# Editing a minibinder against a Sophophora protein

The target is a single domain-containing protein from Sophophora fruit flies. The site considered here consists mostly of loops, along with parts of strands and helices.

Target sequence: MHFAGILLVLSALFLAGTEADSMQAVFSDPEHPGKCVIDGLILSDGQWIRHPKMCALLWCGRNSIGGIHICGKVSPPPGSRFGEYTDPKADYPACCRREIIE

The binder is a 77-residue miniprotein with three helices.

Starting binder: DKVMETISQVEEYFHLFKKTKKKSWREFFVRGIAEILKKMLADPKSRKIAEKMIRFLIKNAFSKDESELFLKVLASQ

Here is the predicted structure of the unmutated complex.
């Protein structure tokens, strides 16, 4: 596995994110002004964390705007199937990895 | 969020594509990415994101043959 490819995709998504309003939502909470409250977790402006229970990456920006990245729902090639997750405790997106079994 | 789910699908297919040597599987992933990006191009909320992803994939990720397949699927109805 090459981390450079993962960073490239994340970098492309980062660039797209500066122009894409639909990648974000408001996660405001009056008890935590200026922070994001996502699935019970409290994030500060500029914070990125791996979700403690699932393969997801959470982020928070200014004005309580943030988001969540999850493993994409995709089909395996015809005549194959997905195997077990190879590293479910890893950081996103490595925790999304599954073997493809012919 | 529908756009976030769609972006995640493209990212997942791309990660699988990068790890695959088998040509038929690579082509399957290329087709999958193209179908998703075609839908994103039709939606104003995601069009600019899709355009950037298309340019990146053609320039940096897909071979000549893979880019031809990719563009053929993008242009299909």
């Amino acid at each position: 596995m090459h981390f450079a490819g993962i960073l490239l995709v994340l970098s492309a998504l980062f660039l797209a994110g500066t122009e894409a309003d639909s990648m974000q939502a408001v996660f405001s909470d009056p008890e935590h002004p200026g922070k994001c409250v996502i699935d019970g977790l409290i994030l500060s402006d500029g914070q990125w964390i791996r979700h403690p229970k699932m393969c997801a990456l959470l982020w928070c920006g200014r004005n309580s705007i943030g988001g969540i990245h999850i493993c994409g729902k995709v089909s395996p090639p015809p005549g194959s199937r997905f195997g077990e997750y190879t590293d479910p405790k890893a950081d996103y997106p490595a925790c999304c990895r599954r073997e493809i079994i012919e | 969020d529908k756009v976030m789910e769609t972006i995640s699908q493209v990212e997942e297919y791309f990660h699988l594509f990068k790890k695959t040597k088998k040509k038929s599987w690579r082509e399957f992933f290329v087709r999958g990415i193209a179908e998703i990006l075609k839908k994103m191009l039709a939606d104003p909320k995601s069009r600019k994101i899709a355009e950037k992803m298309i340019r990146f994939l053609i320039k940096n990720a897909f071979s000549k043959d893979e880019s031809e397949l990719f563009l053929k699927v993008l242009a299909s109805q």

Structures and outcomes here are computed rather than measured, with the effect of each edit inferred from how a model rates the predicted interface. Every round edits the parent sequence, meaning the best binder so far, and residues belong to the binder unless marked as the target's.

## Round 1: p.His15Glu and p.Lys52His

Q: His15, in helix 1, rests against target Ile6 and Arg97, hydrogen bonding to the arginine. Lys52, in helix 3, grazes target Ala16 and Thr18. What happens with glutamate and histidine in their places?

A: The variant is predicted to bind more weakly, with no reliable placement on the target. An acid near an arginine sounds attractive, but losing the ring at position 15 may outweigh that.

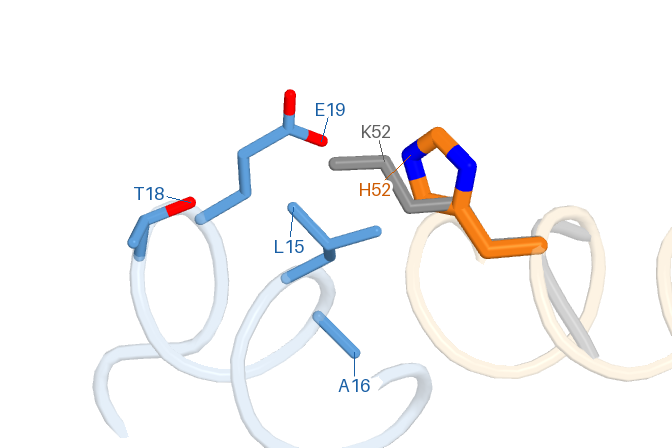
The p.Lys52His edit near target Ala16 and Thr18, overlaid on the parent's pose, with the old side chain gray, the new one orange and target residues blue. Each close-up shows one of several predicted models, with close polar atoms joined by dashes; the text counts only contacts that most of the models share.

## Round 2: p.Asp1Ser and p.Glu11Asp

Q: Asp1, at the chain's tip, brushes target Ser22 and Gln24, while Glu11 in helix 1 just reaches target Tyr92. What comes of removing one acid and shortening the other?

A: The calculation strongly favors the pair, and both edits enter the parent sequence. The binder shifts, and the Ser1 backbone hydrogen bonds to target Ser22. Asp11 meets target Val9 and Pro93 and forms a salt bridge with target Arg97. That charge pair plausibly anchors the helix, though either edit could contribute.

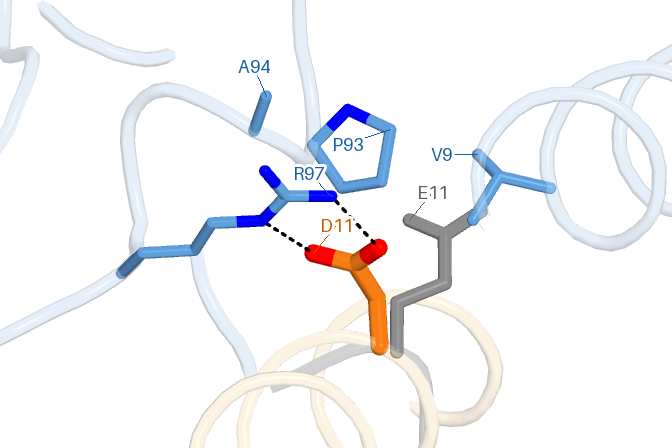
The p.Glu11Asp edit beside target Val9, Pro93 and Arg97, with the old binder overlaid on the new pose.

## Round 3: p.Asp11Ala and p.Phe29Tyr

Q: Asp11 now pairs with target Arg97, and Phe29 in helix 2 leans on target Pro77. How do alanine and tyrosine compare?

A: Predicted binding is far weaker, and the model cannot place the binder confidently. Alanine cannot form a salt bridge, a likely cost, although this round alone cannot separate the edits.

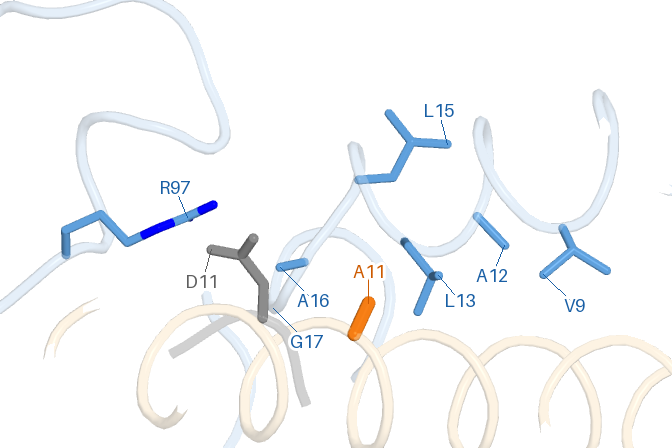
The p.Asp11Ala edit with target Val9, Leu13 and Arg97.

## Round 4: p.Glu5Asp and p.Glu12Gln

Q: In helix 1, Glu5 contacts target His69 and Gly72 and hydrogen bonds to the backbone of target Ile70. Glu12 lies against target Arg97 and forms a salt bridge with target Arg98. What if the first shortens and the second turns neutral?

A: This variant is predicted to bind more tightly and becomes the parent sequence. Asp5 makes only glancing contact, while Gln12 hydrogen bonds to the backbone of target Gly72 and fits against target Val74 and Cys96. An amide can donate a hydrogen bond where a carboxylate cannot, which may suit this exposed backbone.

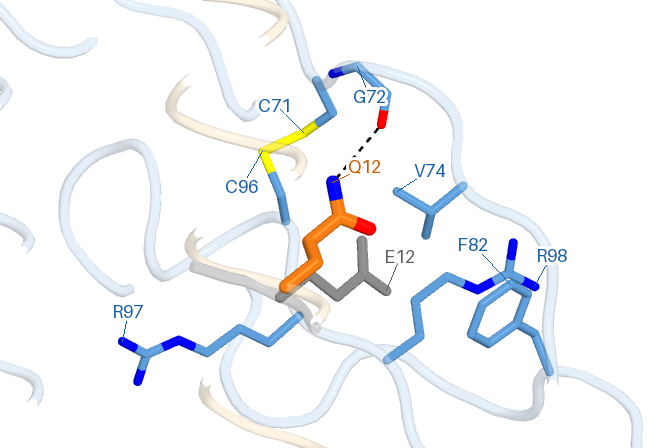
The p.Glu12Gln edit among target Gly72, Val74, Cys96 and Arg98.

## Round 5: p.Met4Leu and p.Ser8Trp

Q: Met4, in helix 1, sits against target His69 and Tyr92. One turn along, Ser8 touches that tyrosine and hydrogen bonds to the backbone of target Gly72. What do leucine and tryptophan do?

A: They are heavily disfavored by the calculation, which finds no dependable arrangement. Tryptophan may be too large where the helix runs so close to the target's backbone.

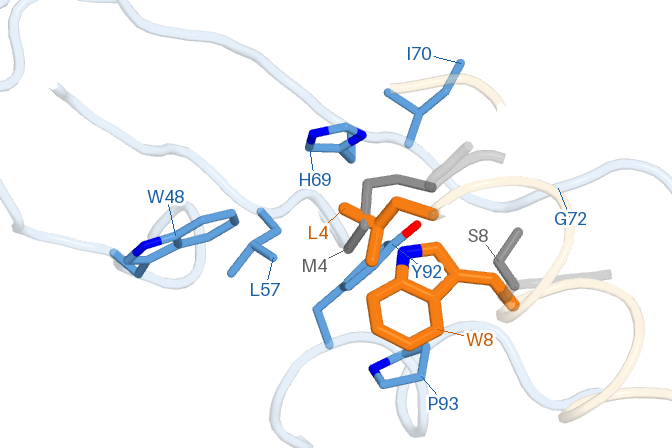
The p.Met4Leu and p.Ser8Trp edits near target His69, Gly72 and Tyr92.

## Round 6: p.Ser8Tyr and p.Gln12Ser

Q: Ser8 and Gln12 both hydrogen bond to the backbone of target Gly72. Suppose the first grows and the second shrinks?

A: Much weaker binding is predicted, with the binder's position uncertain. Tyrosine could crowd the target loop, and serine at position 12 is probably too short to replace glutamine's contacts.

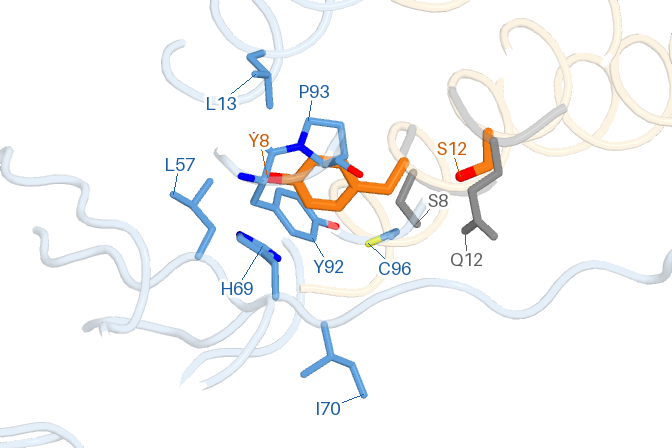
The p.Ser8Tyr and p.Gln12Ser edits on the parent's pose, near target Ile70, Tyr92 and Cys96.

## Round 7: p.Phe28Ile and p.Ile49Met

Q: Phe28, in helix 2, covers target Ser75, Pro76, Pro77 and Pro78. Ile49, in helix 3, has no consistent target contact. How do isoleucine and methionine fare?

A: The calculation strongly disfavors them. Ile28 reaches only target Pro78, and Met49 finds no lasting partner. Aromatic faces stack well on proline rings, so the lost coverage is the likelier cause.

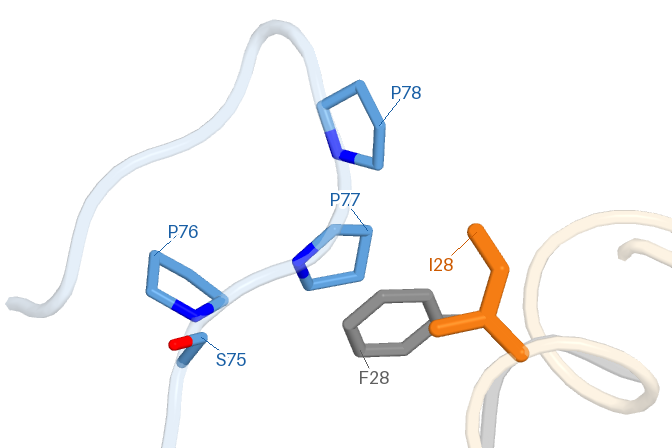
The p.Phe28Ile edit against target Ser75 through Pro78.

## Round 8: p.Trp25Phe and p.Phe29Tyr

Q: Trp25, in helix 2, contacts target Pro77, Ser80, Ile100 and Glu102, and Phe29 shares that proline. What follows from exchanging both for other aromatics?

A: Predicted binding is about the same, so the parent sequence stays. Both rings still meet target Pro77. Phe25 loses target Ile100, but the binder shifts and gains hydrophobic contacts elsewhere, perhaps compensating. Tolerance of Tyr29 here points toward p.Asp11Ala as the trouble in round 3.

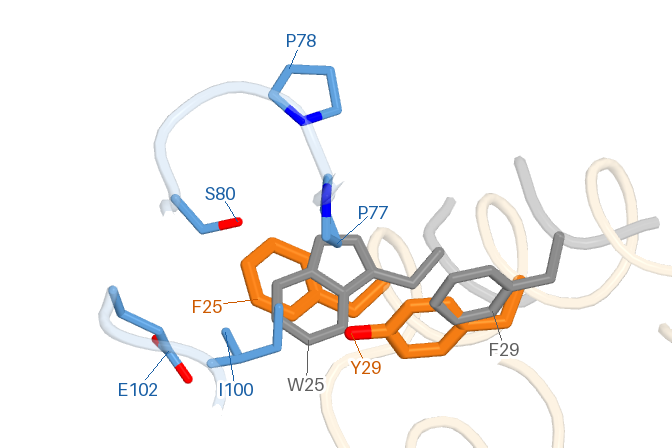
The p.Trp25Phe and p.Phe29Tyr edits beside target Pro77, Ser80, Ile100 and Glu102.

## Round 9: p.Asp11Asn and p.Phe28Tyr

Q: Asp11 touches target Pro93 and pairs with target Arg97, while Phe28 spans the target's run of prolines. What if one loses its charge and the other gains a hydroxyl?

A: The variant is predicted to bind far more weakly. In a shifted pose, Asn11 hydrogen bonds to target Arg97, and Tyr28 keeps its packing while adding hydrogen bonds to the backbone of target Ser75 and Pro76. The lost charge pairing may matter more than those additions.

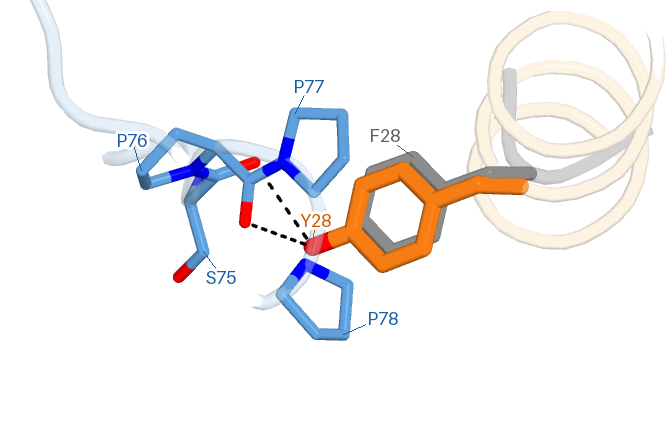
The p.Phe28Tyr edit alongside target Ser75 through Pro78.

## Round 10: p.Tyr13Leu and p.Phe28Leu

Q: Tyr13, in helix 1, rests on target Val74 and hydrogen bonds to the backbone of target Ser75. Phe28 covers the adjoining prolines. What does leucine do at both positions?

A: Modelled binding weakens greatly, and no trustworthy pose emerges. Leucine is hydrophobic but offers neither a flat face nor a hydroxyl, which probably loosens the hold on this loop.

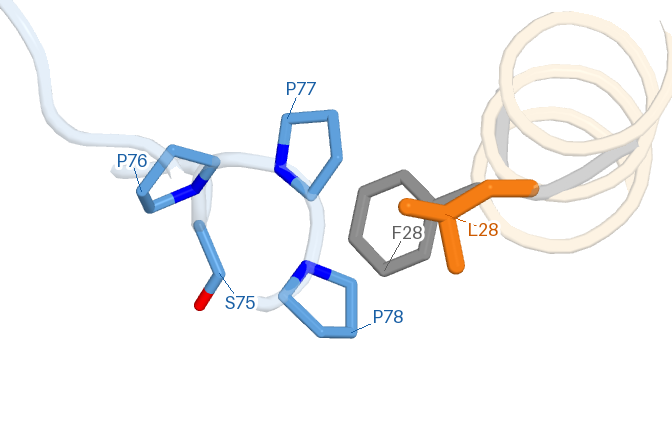
The p.Phe28Leu edit on the parent's pose, by target Ser75 through Pro78.

## Round 11: p.Gln9Tyr and p.Lys18Tyr

Q: In helix 1, Gln9 lies along target Gly72, Lys73 and Val74, hydrogen bonding to that lysine's backbone. Lys18 has no regular target partner. What about two tyrosines?

A: The pair is strongly disfavored by the calculation. Tyr9 retains the packing without the hydrogen bond, Tyr18 meets target His2, and Lys19 loses its salt bridge to target Glu99. Either polar loss could contribute.

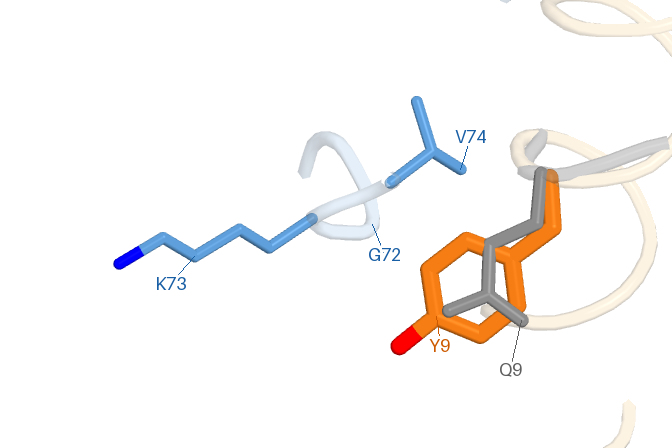
The p.Gln9Tyr edit beside target Gly72, Lys73 and Val74.

## Round 12: p.Tyr13Val and p.Phe56Trp

Q: Tyr13 engages target Val74 and Ser75, whereas Phe56 in helix 3 makes no persistent target contact. What happens when the first shrinks and the second grows?

A: Weaker binding is predicted. Val13 still touches target Val74 but loses the hydrogen bond to target Ser75. Trp56 reaches target Phe3, apparently without making up the difference.

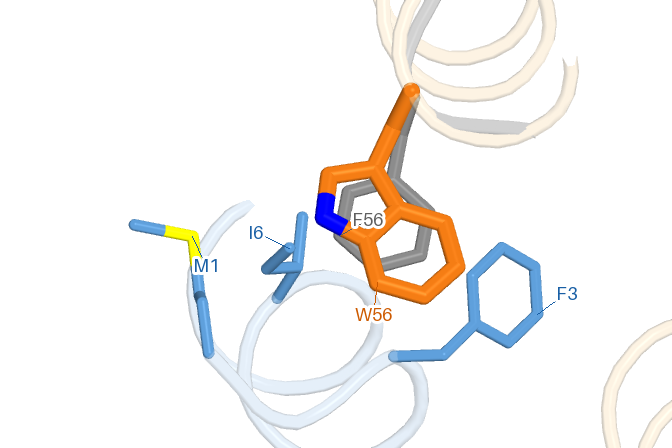
The p.Phe56Trp edit near target Met1, Phe3 and Ile6, with the old binder overlaid on the new pose.

## Round 13: p.Gln9Phe and p.Phe14Met

Q: Gln9 hydrogen bonds to the backbone of target Lys73, and Phe14, also in helix 1, lacks a stable target contact. How do phenylalanine and methionine compare?

A: The calculation disfavors them. The binder shifts, Phe9 touches only target Val74, and Met14 stays unengaged. As in round 11, a ring at position 9 forfeits the backbone hydrogen bond, suggesting that the amide matters.

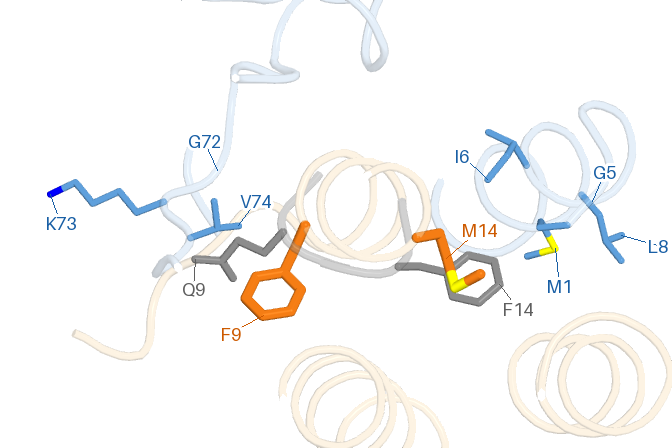
The p.Gln9Phe and p.Phe14Met edits with target Ile6, Gly72, Lys73 and Val74.

## Round 14: p.Ser1Thr and p.Ser8His

Q: Ser1 contacts target Ser22, and Ser8 sits by target Gly72 and Tyr92. What comes of enlarging both serines?

A: The variant is expected to bind much more weakly, and its placement is unresolved. Histidine, tyrosine and tryptophan at position 8 all accompany large losses, which suggests limited room, though none is tested alone.

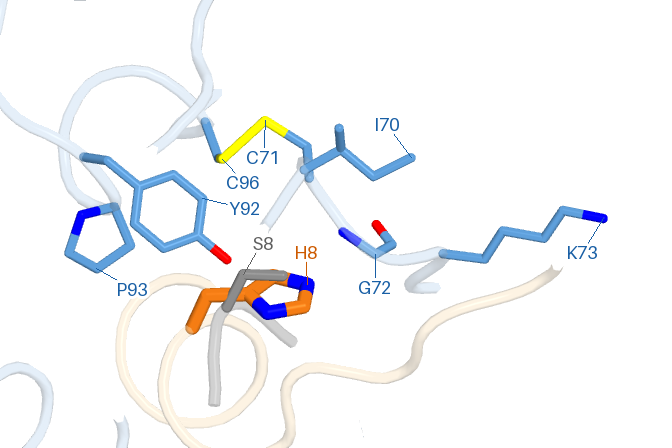
The p.Ser8His edit among target Gly72, Tyr92 and Cys96.

## Round 15: p.Asp5Glu and p.His15Tyr

Q: Asp5 only skims target Gly72 and Tyr92, and His15 leans on target Arg97. What if position 5 returns to glutamate and position 15 becomes tyrosine?

A: Tighter binding is predicted, and both edits join the parent sequence. With the binder shifted, Glu5 hydrogen bonds to target His69. Tyr15 lies against target Thr86 and Arg97 and hydrogen bonds to target Thr86 and Glu99. Longer reach may help at both positions.

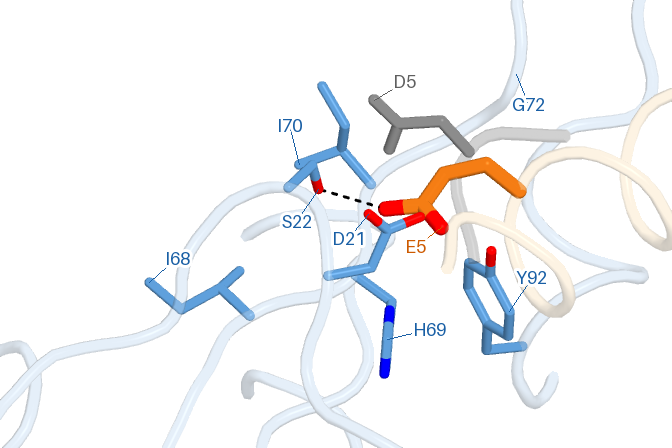
The p.Asp5Glu edit near target His69, Gly72 and Tyr92.

## Round 16: p.Ser1Phe and p.Met4Gly

Q: Ser1 now grazes target Glu19 and Asp21. Met4 contacts target His69 and Tyr92, and its backbone hydrogen bonds to that tyrosine. What results from adding a ring and removing a side chain?

A: Predicted binding is essentially unchanged, and the parent sequence is kept. Phe1 finds no steady partner, while Gly4 preserves the backbone hydrogen bond, which needs no side chain. Glu5 and Tyr15 each lose a hydrogen bond, possibly offset by new packing elsewhere.

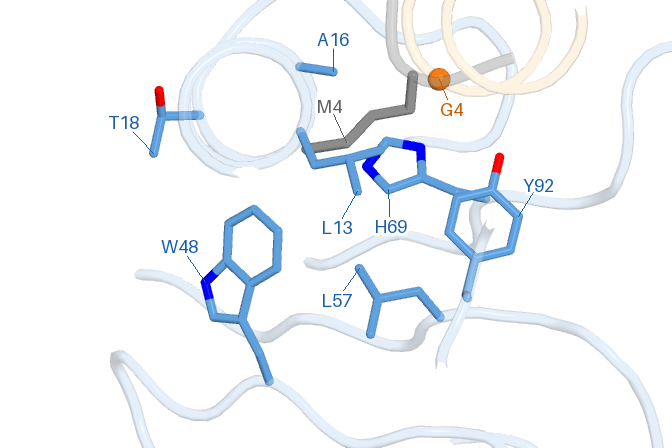
The p.Met4Gly edit with target Leu57, His69 and Tyr92.

## Round 17: p.Asp11Asn and p.Phe29Trp

Q: Asp11 pairs with target Arg97, and Phe29 rests on target Pro77. How does an amide at one combine with a larger ring at the other?

A: The calculation heavily disfavors the combination. The binder adopts a different pose, where Trp29 adds target Ile100 but Asn11 merely brushes target Leu13, His69 and Tyr92. This again fits an anchoring role for the salt bridge.

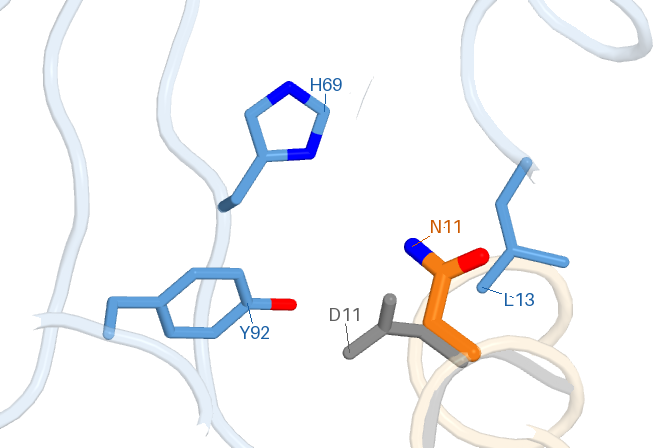
The p.Asp11Asn edit near target Leu13, His69 and Tyr92, with the old binder overlaid on the new pose.

## Round 18: p.Tyr15Gly and p.Lys22His

Q: Tyr15 engages target Thr86, Arg97 and Glu99. Lys22, in the loop after helix 1, forms a salt bridge with target Glu102. What do glycine and histidine bring?

A: Far weaker binding is predicted, without a convincing pose. Glycine removes the ring and can destabilize a helix, while mostly neutral histidine is a poor partner for an acid. Both may contribute.

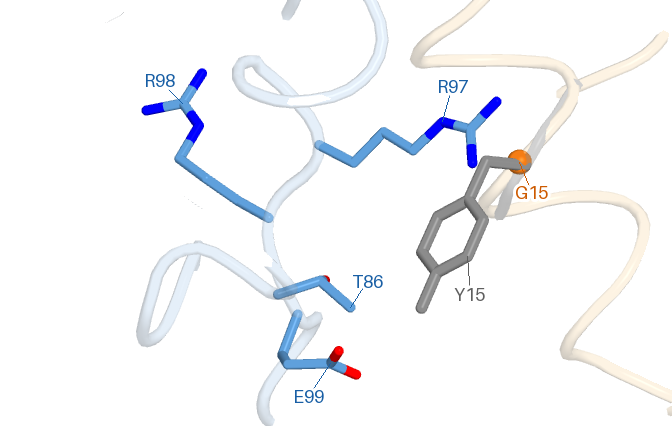
The p.Tyr15Gly edit on the parent's pose, beside target Thr86, Arg97 and Glu99.

## Round 19: p.Ile7Ser and p.Lys19Gln

Q: In helix 1, Ile7 has no sustained target contact, and Lys19 forms a salt bridge with target Glu99. What if both become neutral and polar?

A: This variant is strongly disfavored by the calculation. Ser7 and Gln19 only graze target Leu13 and Arg97, respectively, and the shifted binder loses hydrogen bonds at Met4 and Glu5. The missing salt bridge is a plausible cause, though serine could also weaken the helix.

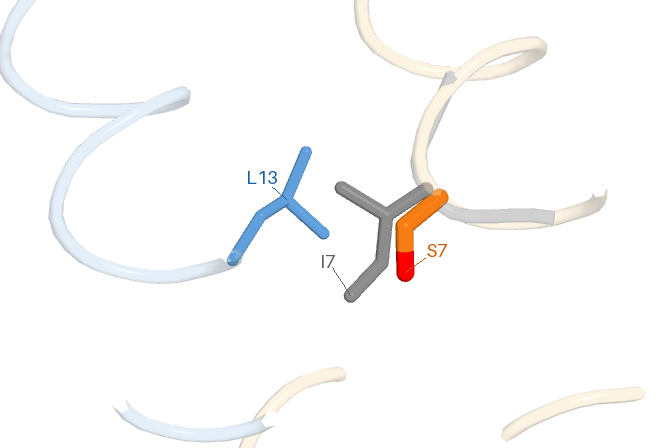
The p.Ile7Ser edit near target Leu13, with the old binder overlaid on the new pose.

## The best design and what this target wants

The round 15 variant ranks best and is predicted to bind far more tightly than the start, with a confidently modelled interface. It carries p.Asp1Ser, p.Glu11Asp, p.Glu12Gln and p.His15Tyr.

Final binder: SKVMETISQVDQYFYLFKKTKKKSWREFFVRGIAEILKKMLADPKSRKIAEKMIRFLIKNAFSKDESELFLKVLASQ

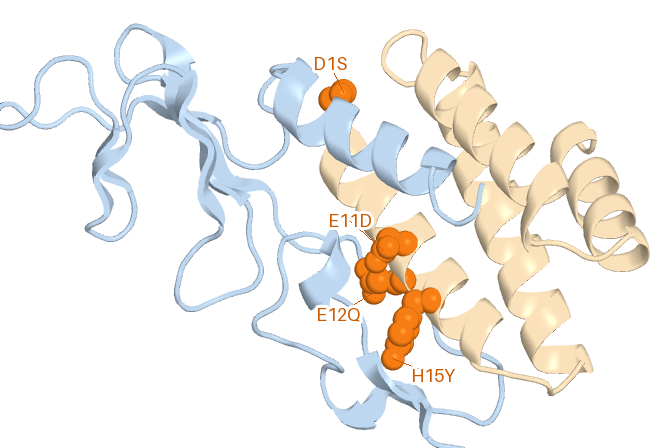
The final complex, with the target pale blue, the binder pale orange and side chains that differ from the start as orange spheres.

Because the edits come in pairs, the preferences of individual positions are inferences. Along helix 1, the predictions favor polar side chains that hydrogen bond to the backbone of target Gly72, Lys73 and Ser75: a small serine at 8, glutamines at 9 and 12, and tyrosine at 13. They also favor tyrosine at 15, lying on target Arg97 and reaching target Thr86 and Glu99.

The favored charges complement the target's last few residues, with Asp11 facing target Arg97, Lys19 facing target Glu99 and Lys22 facing target Glu102. On helix 2, aromatic rings cover the target's prolines, with phenylalanine preferred at 28 and some latitude at 25 and 29. Side chains at 1 and 4 appear less important.

The predictions argue against bulky residues at 8, rings at 9, aliphatic replacements at 13 or 28, loss of the ring at 15, and removal of the charges at 11, 19 or 22.